# Mutating an antibody Fv against a beta/gamma crystallin

The target is a beta/gamma crystallin, or possibly one domain of it. Its site combines a loop running through two prolines and a tyrosine with a strand surface rich in aromatic side chains. The binder is an antibody Fv, with heavy (HC) and light (LC) chains numbered sequentially. All structures and binding effects described here are computed rather than measured.

Target: MLRQIGLTWAAALLATMPLAAQDIMDGAAFDAHVTGRTITFRTDTTDVYGVERYMPGRRVMWSSVEGICQYGVWFESKGDICFRYDHDPEHKCWTIYDEPGGIRGVYTTSPPYTVIYEVPDADTPLICNDLSS

Starting design: VH: DVQLQESGPSLVKPSQTLSLTCSVTGDSISSGVWSWIRKFPGNRLEYMGYVSSFFGIFYNPSLKSRISITRDTSKNQYYLDLNSVTTEDTATYYCANETDGYWGQGTLVTVSA VL: DIVLTQSPATLSVTPGNSVSLSCRASQSVIKFLHWYQQKSHESPRLLIKASSERASGIPSRFSGSGSGTDFTLSINSVETEDFGMYFCQQVLGDLLTFGGGTKLEIK

Predicted starting complex, target first:
């Protein structure tokens, strides 16, 4: 019973990830995913890039690692999810990808085109330090 | 329109801190992304990091223990501090606006005894 | 780090002819690749953003193309003012990287 095993199934699974598996979220899909949640985002080099709270009515509060909070709204524009924060007239737009571990965002407004990832099951509180000096 | 100008010493001794200033005119540094980049002898460019109000601060991991990028919005200036320099830090240092791709003229800093 | 390899290192051209410069990334940068020109004693000048978008004030003889790992800067009908260094910069994520450059010189 010592015949050929193993060689035939060593090549059976080509781990080619089709580009279609990286579906871009529209506004309705994004709303369903984020609303009511507080989501921690990371980058490849920063474990906590920022924390965003998503509230009904497409309202958001973003806190960076510096603890400065930005309140605003999000909307869909040209296939991206865009954010407009109070105090800042520049819309901040992201292409949002639906991935098995959560969303991945690529900033598209201007360089650097930062890549952020949802951190699953994060318990990072949203912290707002006082904006006054 | 937007202009960036580097200033600081051209010669720094090993183990000291390299300190540079970027003076910006034609735009406010209170918004946008403001970077430091260096070009080594032999034309290799290295992105050092940035400061921004919305996206916070980024440092190249290879420099993270030694680098500090800060700003003074009242002077419309931002700064590079690179601690504990060696001769391998000899380079031309540029400040740059990342959003629009504007660079300063560059300043050569030589690290030698 | 994402490594950008530019080729050729030097490109000699007679004014009026067209050229293409190559930049290859070690991994996909999607479309997030910029092209810069740097002439002697000048600051770098942004030519092309995000693979194919000309920066403000850049003549239409400059065009960019490519995605993923292979990118091209094309200069149609090179003019004498175009000679100098050209380098690519990948701008995906926060750790940006640069190519080694292509020198465009008169033949």

Initially, HC V33, Y50 and E98 lie against target P112, while LC V91 and G93 form backbone hydrogen bonds with target Y113. On the strands, HC F54 meets target W62, Y85 and K92. Each step is compared with the reference, the best design so far, beginning with this one.

## Step 1: LC F32R

Versus the reference, the LC F32R variant is predicted to be the weaker binder. In CDR-L1, F32 rests on target V106 and Y113, whereas the arginine variant cannot be placed with confidence. A charged, flexible side chain may cover this largely nonpolar patch poorly.

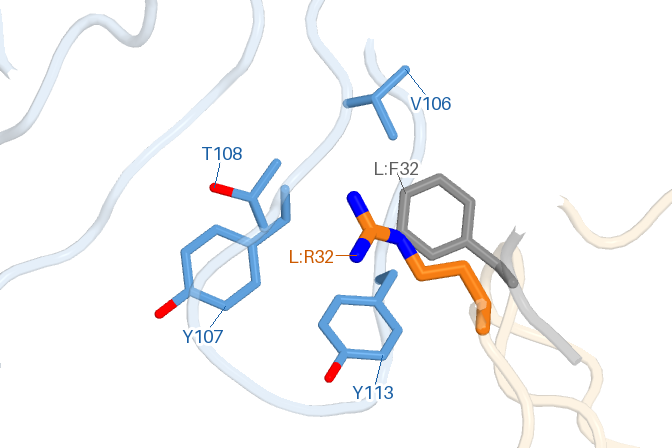
LC F32R near target V106 and Y113, with the old side chain gray, the new one orange and target residues blue. Here and below, any dashes link polar atoms that lie close in one sampled model; the text goes by what most predictions agree on, which may be fewer bonds.

## Step 2: LC G93N

Given LC G93N, predicted binding drops. G93, in CDR-L3, pairs its backbone with that of target Y113, and no reliable arrangement emerges with asparagine. Glycine may permit a close approach that a side chain obstructs.

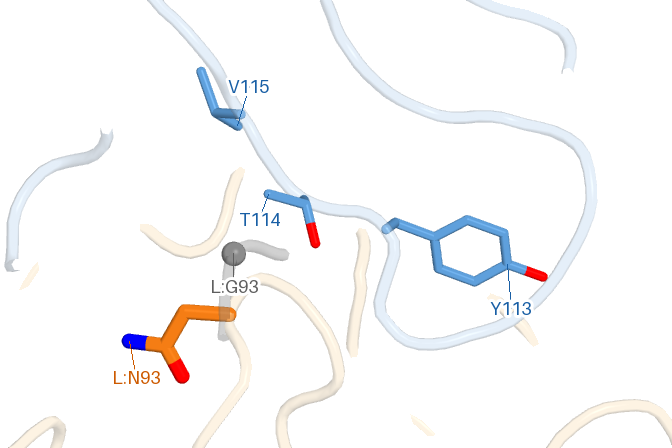
LC G93N beside target Y113, T114 and V115.

## Step 3: LC D94L

LC D94L is expected to make the Fv a looser binder than the reference. The CDR-L3 aspartate touches target T114 and hydrogen-bonds to it. The variant's placement is uncertain, but a leucine side chain cannot supply that bond, which may contribute.

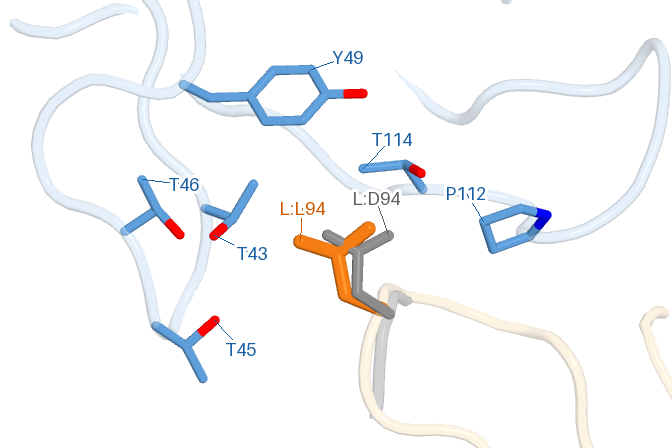
LC D94L near target P112 and T114.

## Step 4: LC V91Y

Carrying LC V91Y, the modelled complex appears less stable than the reference. V91, in CDR-L3, lies against target Y113 while bonding to its backbone. Tyrosine yields no dependable model, perhaps because a rigid ring crowds this pairing.

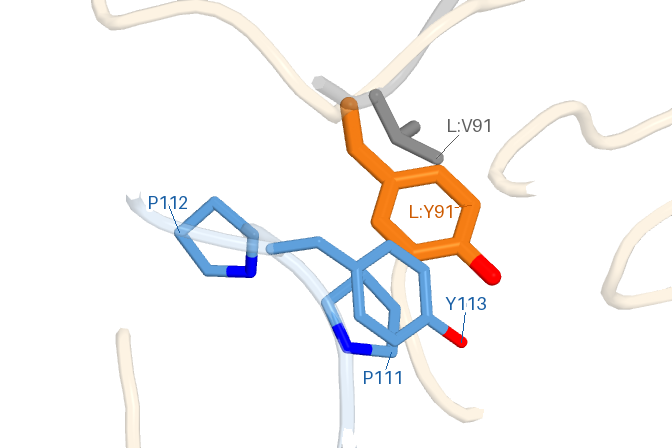
LC V91Y, overlaid on the earlier design's pose, with target P111, P112 and Y113.

## Step 5: LC G93L

By the model's reckoning, LC G93L is a weaker binder than the reference. The backbone bond to target Y113 can no longer be confirmed. With polar and nonpolar replacements both losing, size or backbone geometry seems the likelier constraint.

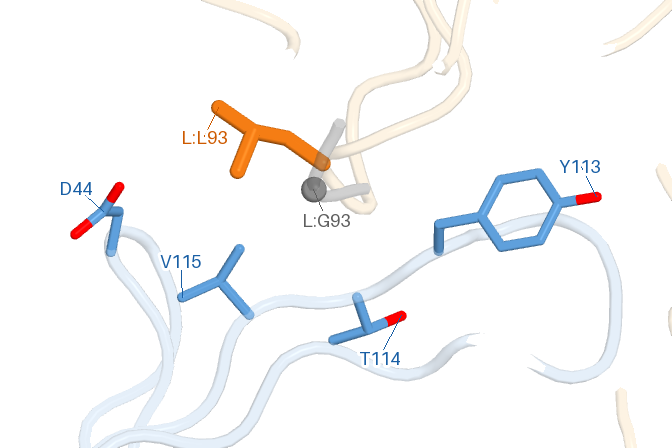
LC G93L beside target Y113, T114 and V115.

## Step 6: LC F32V + LC L92Y

Versus the reference, the LC F32V + LC L92Y variant is predicted to be the weaker binder. The pair shrinks the side chain covering target V106 and Y113 and enlarges the one against target V115. The resulting geometry is unresolved, and either mutation could be responsible.

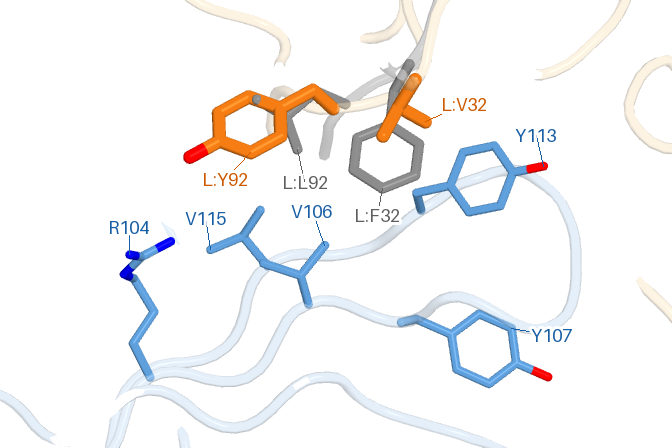
LC F32V + LC L92Y, overlaid on the earlier design's pose, with target V106, Y113 and V115.

## Step 7: HC E98Y

Computed binding falls with HC E98Y. The CDR-H3 glutamate sits against target P111 and P112, but the tyrosine variant finds no convincing position. Although aromatic rings often stack well on proline, there may be too little room here.

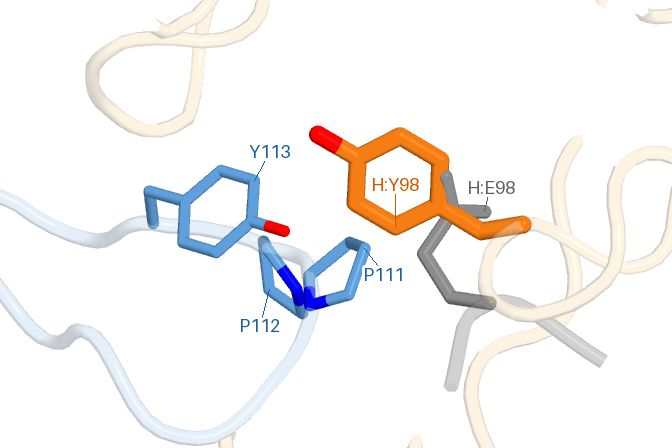
HC E98Y near target P111, P112 and Y113.

## Step 8: LC F32W

LC F32W is expected to loosen binding relative to the reference. Tryptophan keeps the aromatic character that meets target V106 and Y113, yet gives no trustworthy complex. The patch may suit phenylalanine's particular size and shape.

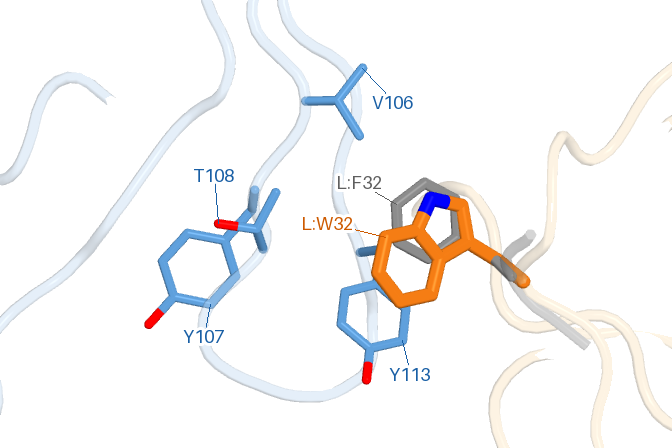
LC F32W near target V106, Y107 and Y113.

## Step 9: HC F54W + HC F55G

With HC F54W + HC F55G, the predicted complex appears less stable than the reference. In CDR-H2, F54 contacts target W62, Q70, Y85 and K92, and F55 contacts target Y107. One ring grows and the other disappears, and the poorly defined model cannot separate their effects.

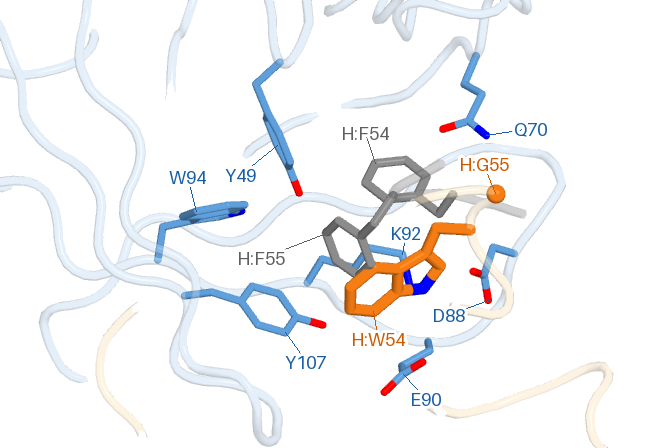
HC F54W + HC F55G near target Q70, K92, W94 and Y107.

## Step 10: HC F55G

The model rates HC F55G alone a weaker binder than the reference. The ring against target Y107 is gone, and no credible placement is found. In this background, the lost packing apparently goes uncompensated.

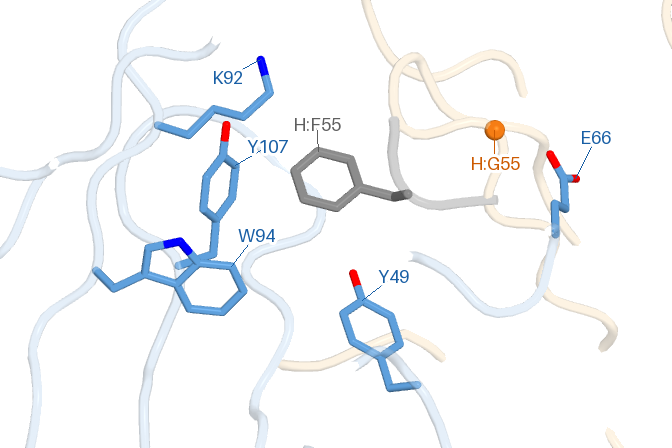
HC F55G, overlaid on the earlier design's pose, with target Y49, W94 and Y107.

## Step 11: LC G93S + LC D94W

Against the reference, LC G93S + LC D94W is computed to be the weaker binder. The original residues hydrogen-bond to target Y113 and T114, respectively, while the variant's contacts remain uncertain. Both mutations add bulk along the target loop, and neither is isolated.

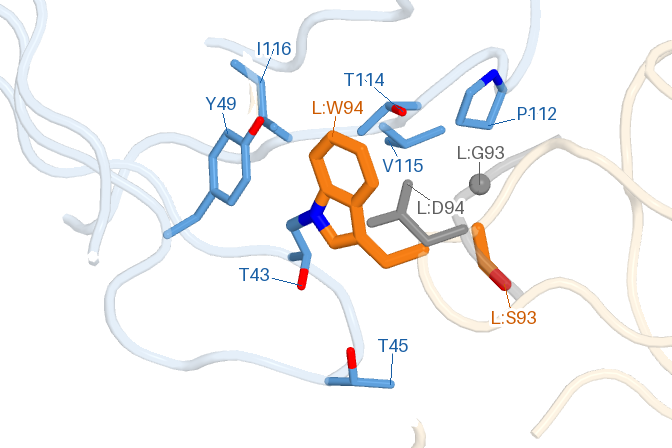
LC G93S + LC D94W near target P112, T114 and V115.

## Step 12: HC F55I + LC G93S

Given HC F55I + LC G93S, expected binding declines. The mutations alter the packing on target Y107 and the residue paired with target Y113, leaving no well-supported model. The loss fits the other LC G93 results, but isoleucine may also contribute.

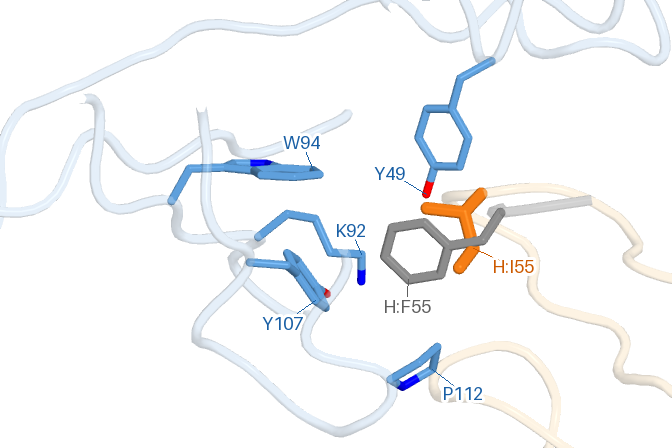
HC F55I near target Y49, W94 and Y107.

## Step 13: LC D94N

LC D94N is predicted to make the Fv a looser binder than the reference. Asparagine drops the charge but could in principle still hydrogen-bond to target T114. The variant is not reliably positioned, so contacts do not explain the loss.

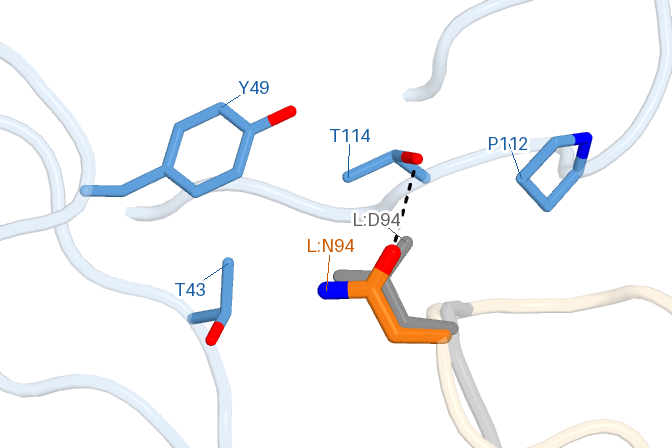
LC D94N near target T43, P112 and T114.

## Step 14: LC V91M

Carrying LC V91M, the modelled complex appears more stable than the reference. Methionine keeps valine's packing and backbone bond with target Y113 and also reaches target P111, although HC E98 loses touch with target P112. A flexible, unbranched chain may follow the loop where tyrosine's ring cannot. This variant becomes the reference.

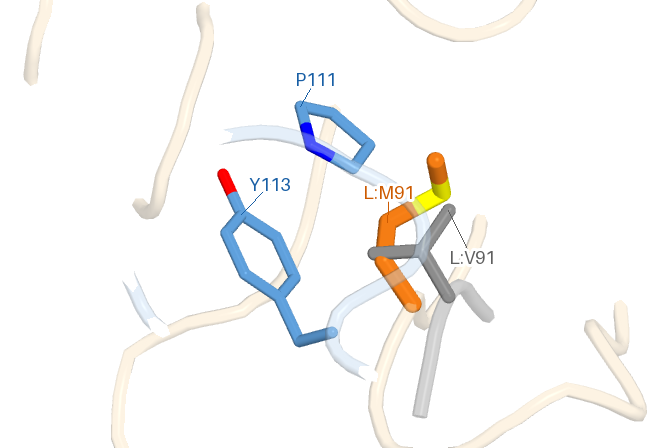
LC V91M with target P111 and Y113.

## Step 15: HC F55G + LC D94N

By the model's reckoning, HC F55G + LC D94N is a far stronger binder than the reference. The Fv shifts on the target. HC G55 trades packing on target Y107 for a backbone hydrogen bond to target S64. LC N94 still touches target T114 but now bonds to the backbone of target V115, which LC L92 no longer contacts. Further hydrogen bonds join HC Y50 to target T114, HC S52 to target Y49, and the HC F54 backbone to target W62.

Each mutation loses alone in the starting background. Here they may jointly allow a more closely bonded fit, possibly helped by LC M91, so neither earns separate credit. Both are carried forward.

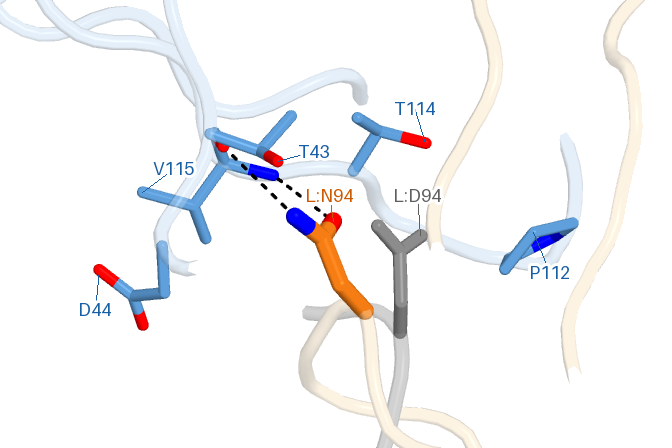
LC D94N with target T43, T114 and V115.

## Step 16: HC E98S

Versus the reference, the HC E98S variant is expected to be the stronger binder. The glutamate by now has no persistent target contact, whereas serine settles against target P112. The gain comes although HC Y50 loses its packing on target P112 and its bond to target T114, and HC F54 leaves target Y85. Together with the tyrosine result, this suggests that a small residue fits best. S98 joins the reference.

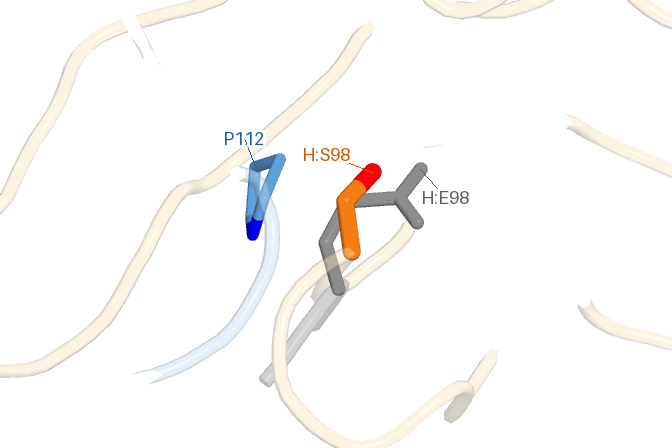
HC E98S with target P112.

## Step 17: LC M91F

Given LC M91F, predicted binding drops. Methionine now lies on target P112 and bonds to the backbone of target Y113, whereas phenylalanine only meets target P111. The backbone bond from LC G93 to target Y113 also disappears, as does that from HC T99 to the target P111 backbone. New contacts, including a hydrogen bond from HC Y50 to target T114, evidently do not compensate. As with tyrosine, a ring seems to disturb the loop pairing, and methionine stays.

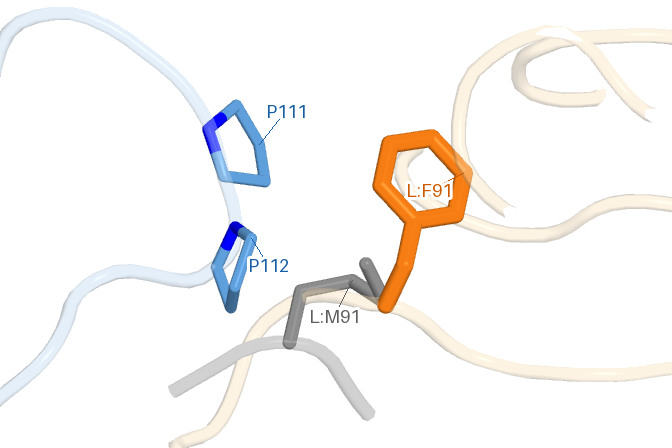
LC M91F with target P111 and P112.

## The resulting design

The best design comes from step 16 and carries HC F55G + HC E98S + LC V91M + LC D94N. It is predicted to bind far more strongly than the start, with a confidently modelled interface.

Final design: VH: DVQLQESGPSLVKPSQTLSLTCSVTGDSISSGVWSWIRKFPGNRLEYMGYVSSFGGIFYNPSLKSRISITRDTSKNQYYLDLNSVTTEDTATYYCANSTDGYWGQGTLVTVSA VL: DIVLTQSPATLSVTPGNSVSLSCRASQSVIKFLHWYQQKSHESPRLLIKASSERASGIPSRFSGSGSGTDFTLSINSVETEDFGMYFCQQMLGNLLTFGGGTKLEIK

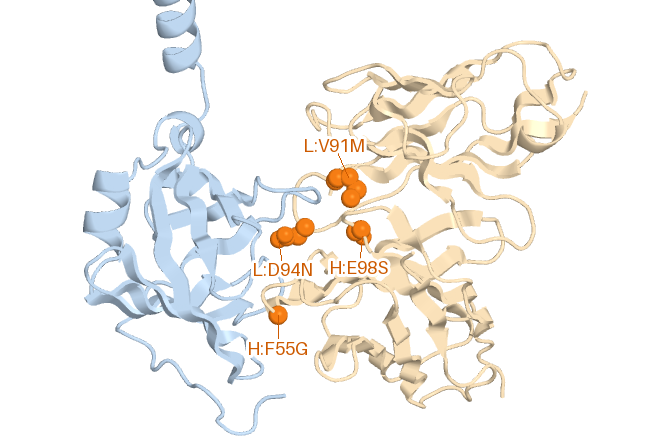
The whole final complex, with the target pale blue, the binder pale orange and side chains that differ from the start as orange spheres.

## What this target wants

The predictions favor a binder that follows the backbone of target P111 to V115. LC M91 and G93 bond to target Y113, HC T99 to target P111, and LC N94 to target V115. Small or aliphatic side chains at HC 33 and 98 and LC 91 and 96 surround target P112, while LC F32 covers target Y113.

On the strands, the modelled interface rests on HC F54 against target W62, K92, W94 and Y107, with HC S52 bonding to target Y49. At the edges, HC I57 to Y59 meet target T43, T45 and T46, and HC R71 forms a salt bridge with target E66.

The predictions discourage rings at LC 91, tyrosine at HC 98, side chains at LC 93, bulky hydrophobic residues at LC 94, and replacement of LC F32. They favor HC G55 and LC N94 as a pair alongside LC M91, but neither alone in the starting design.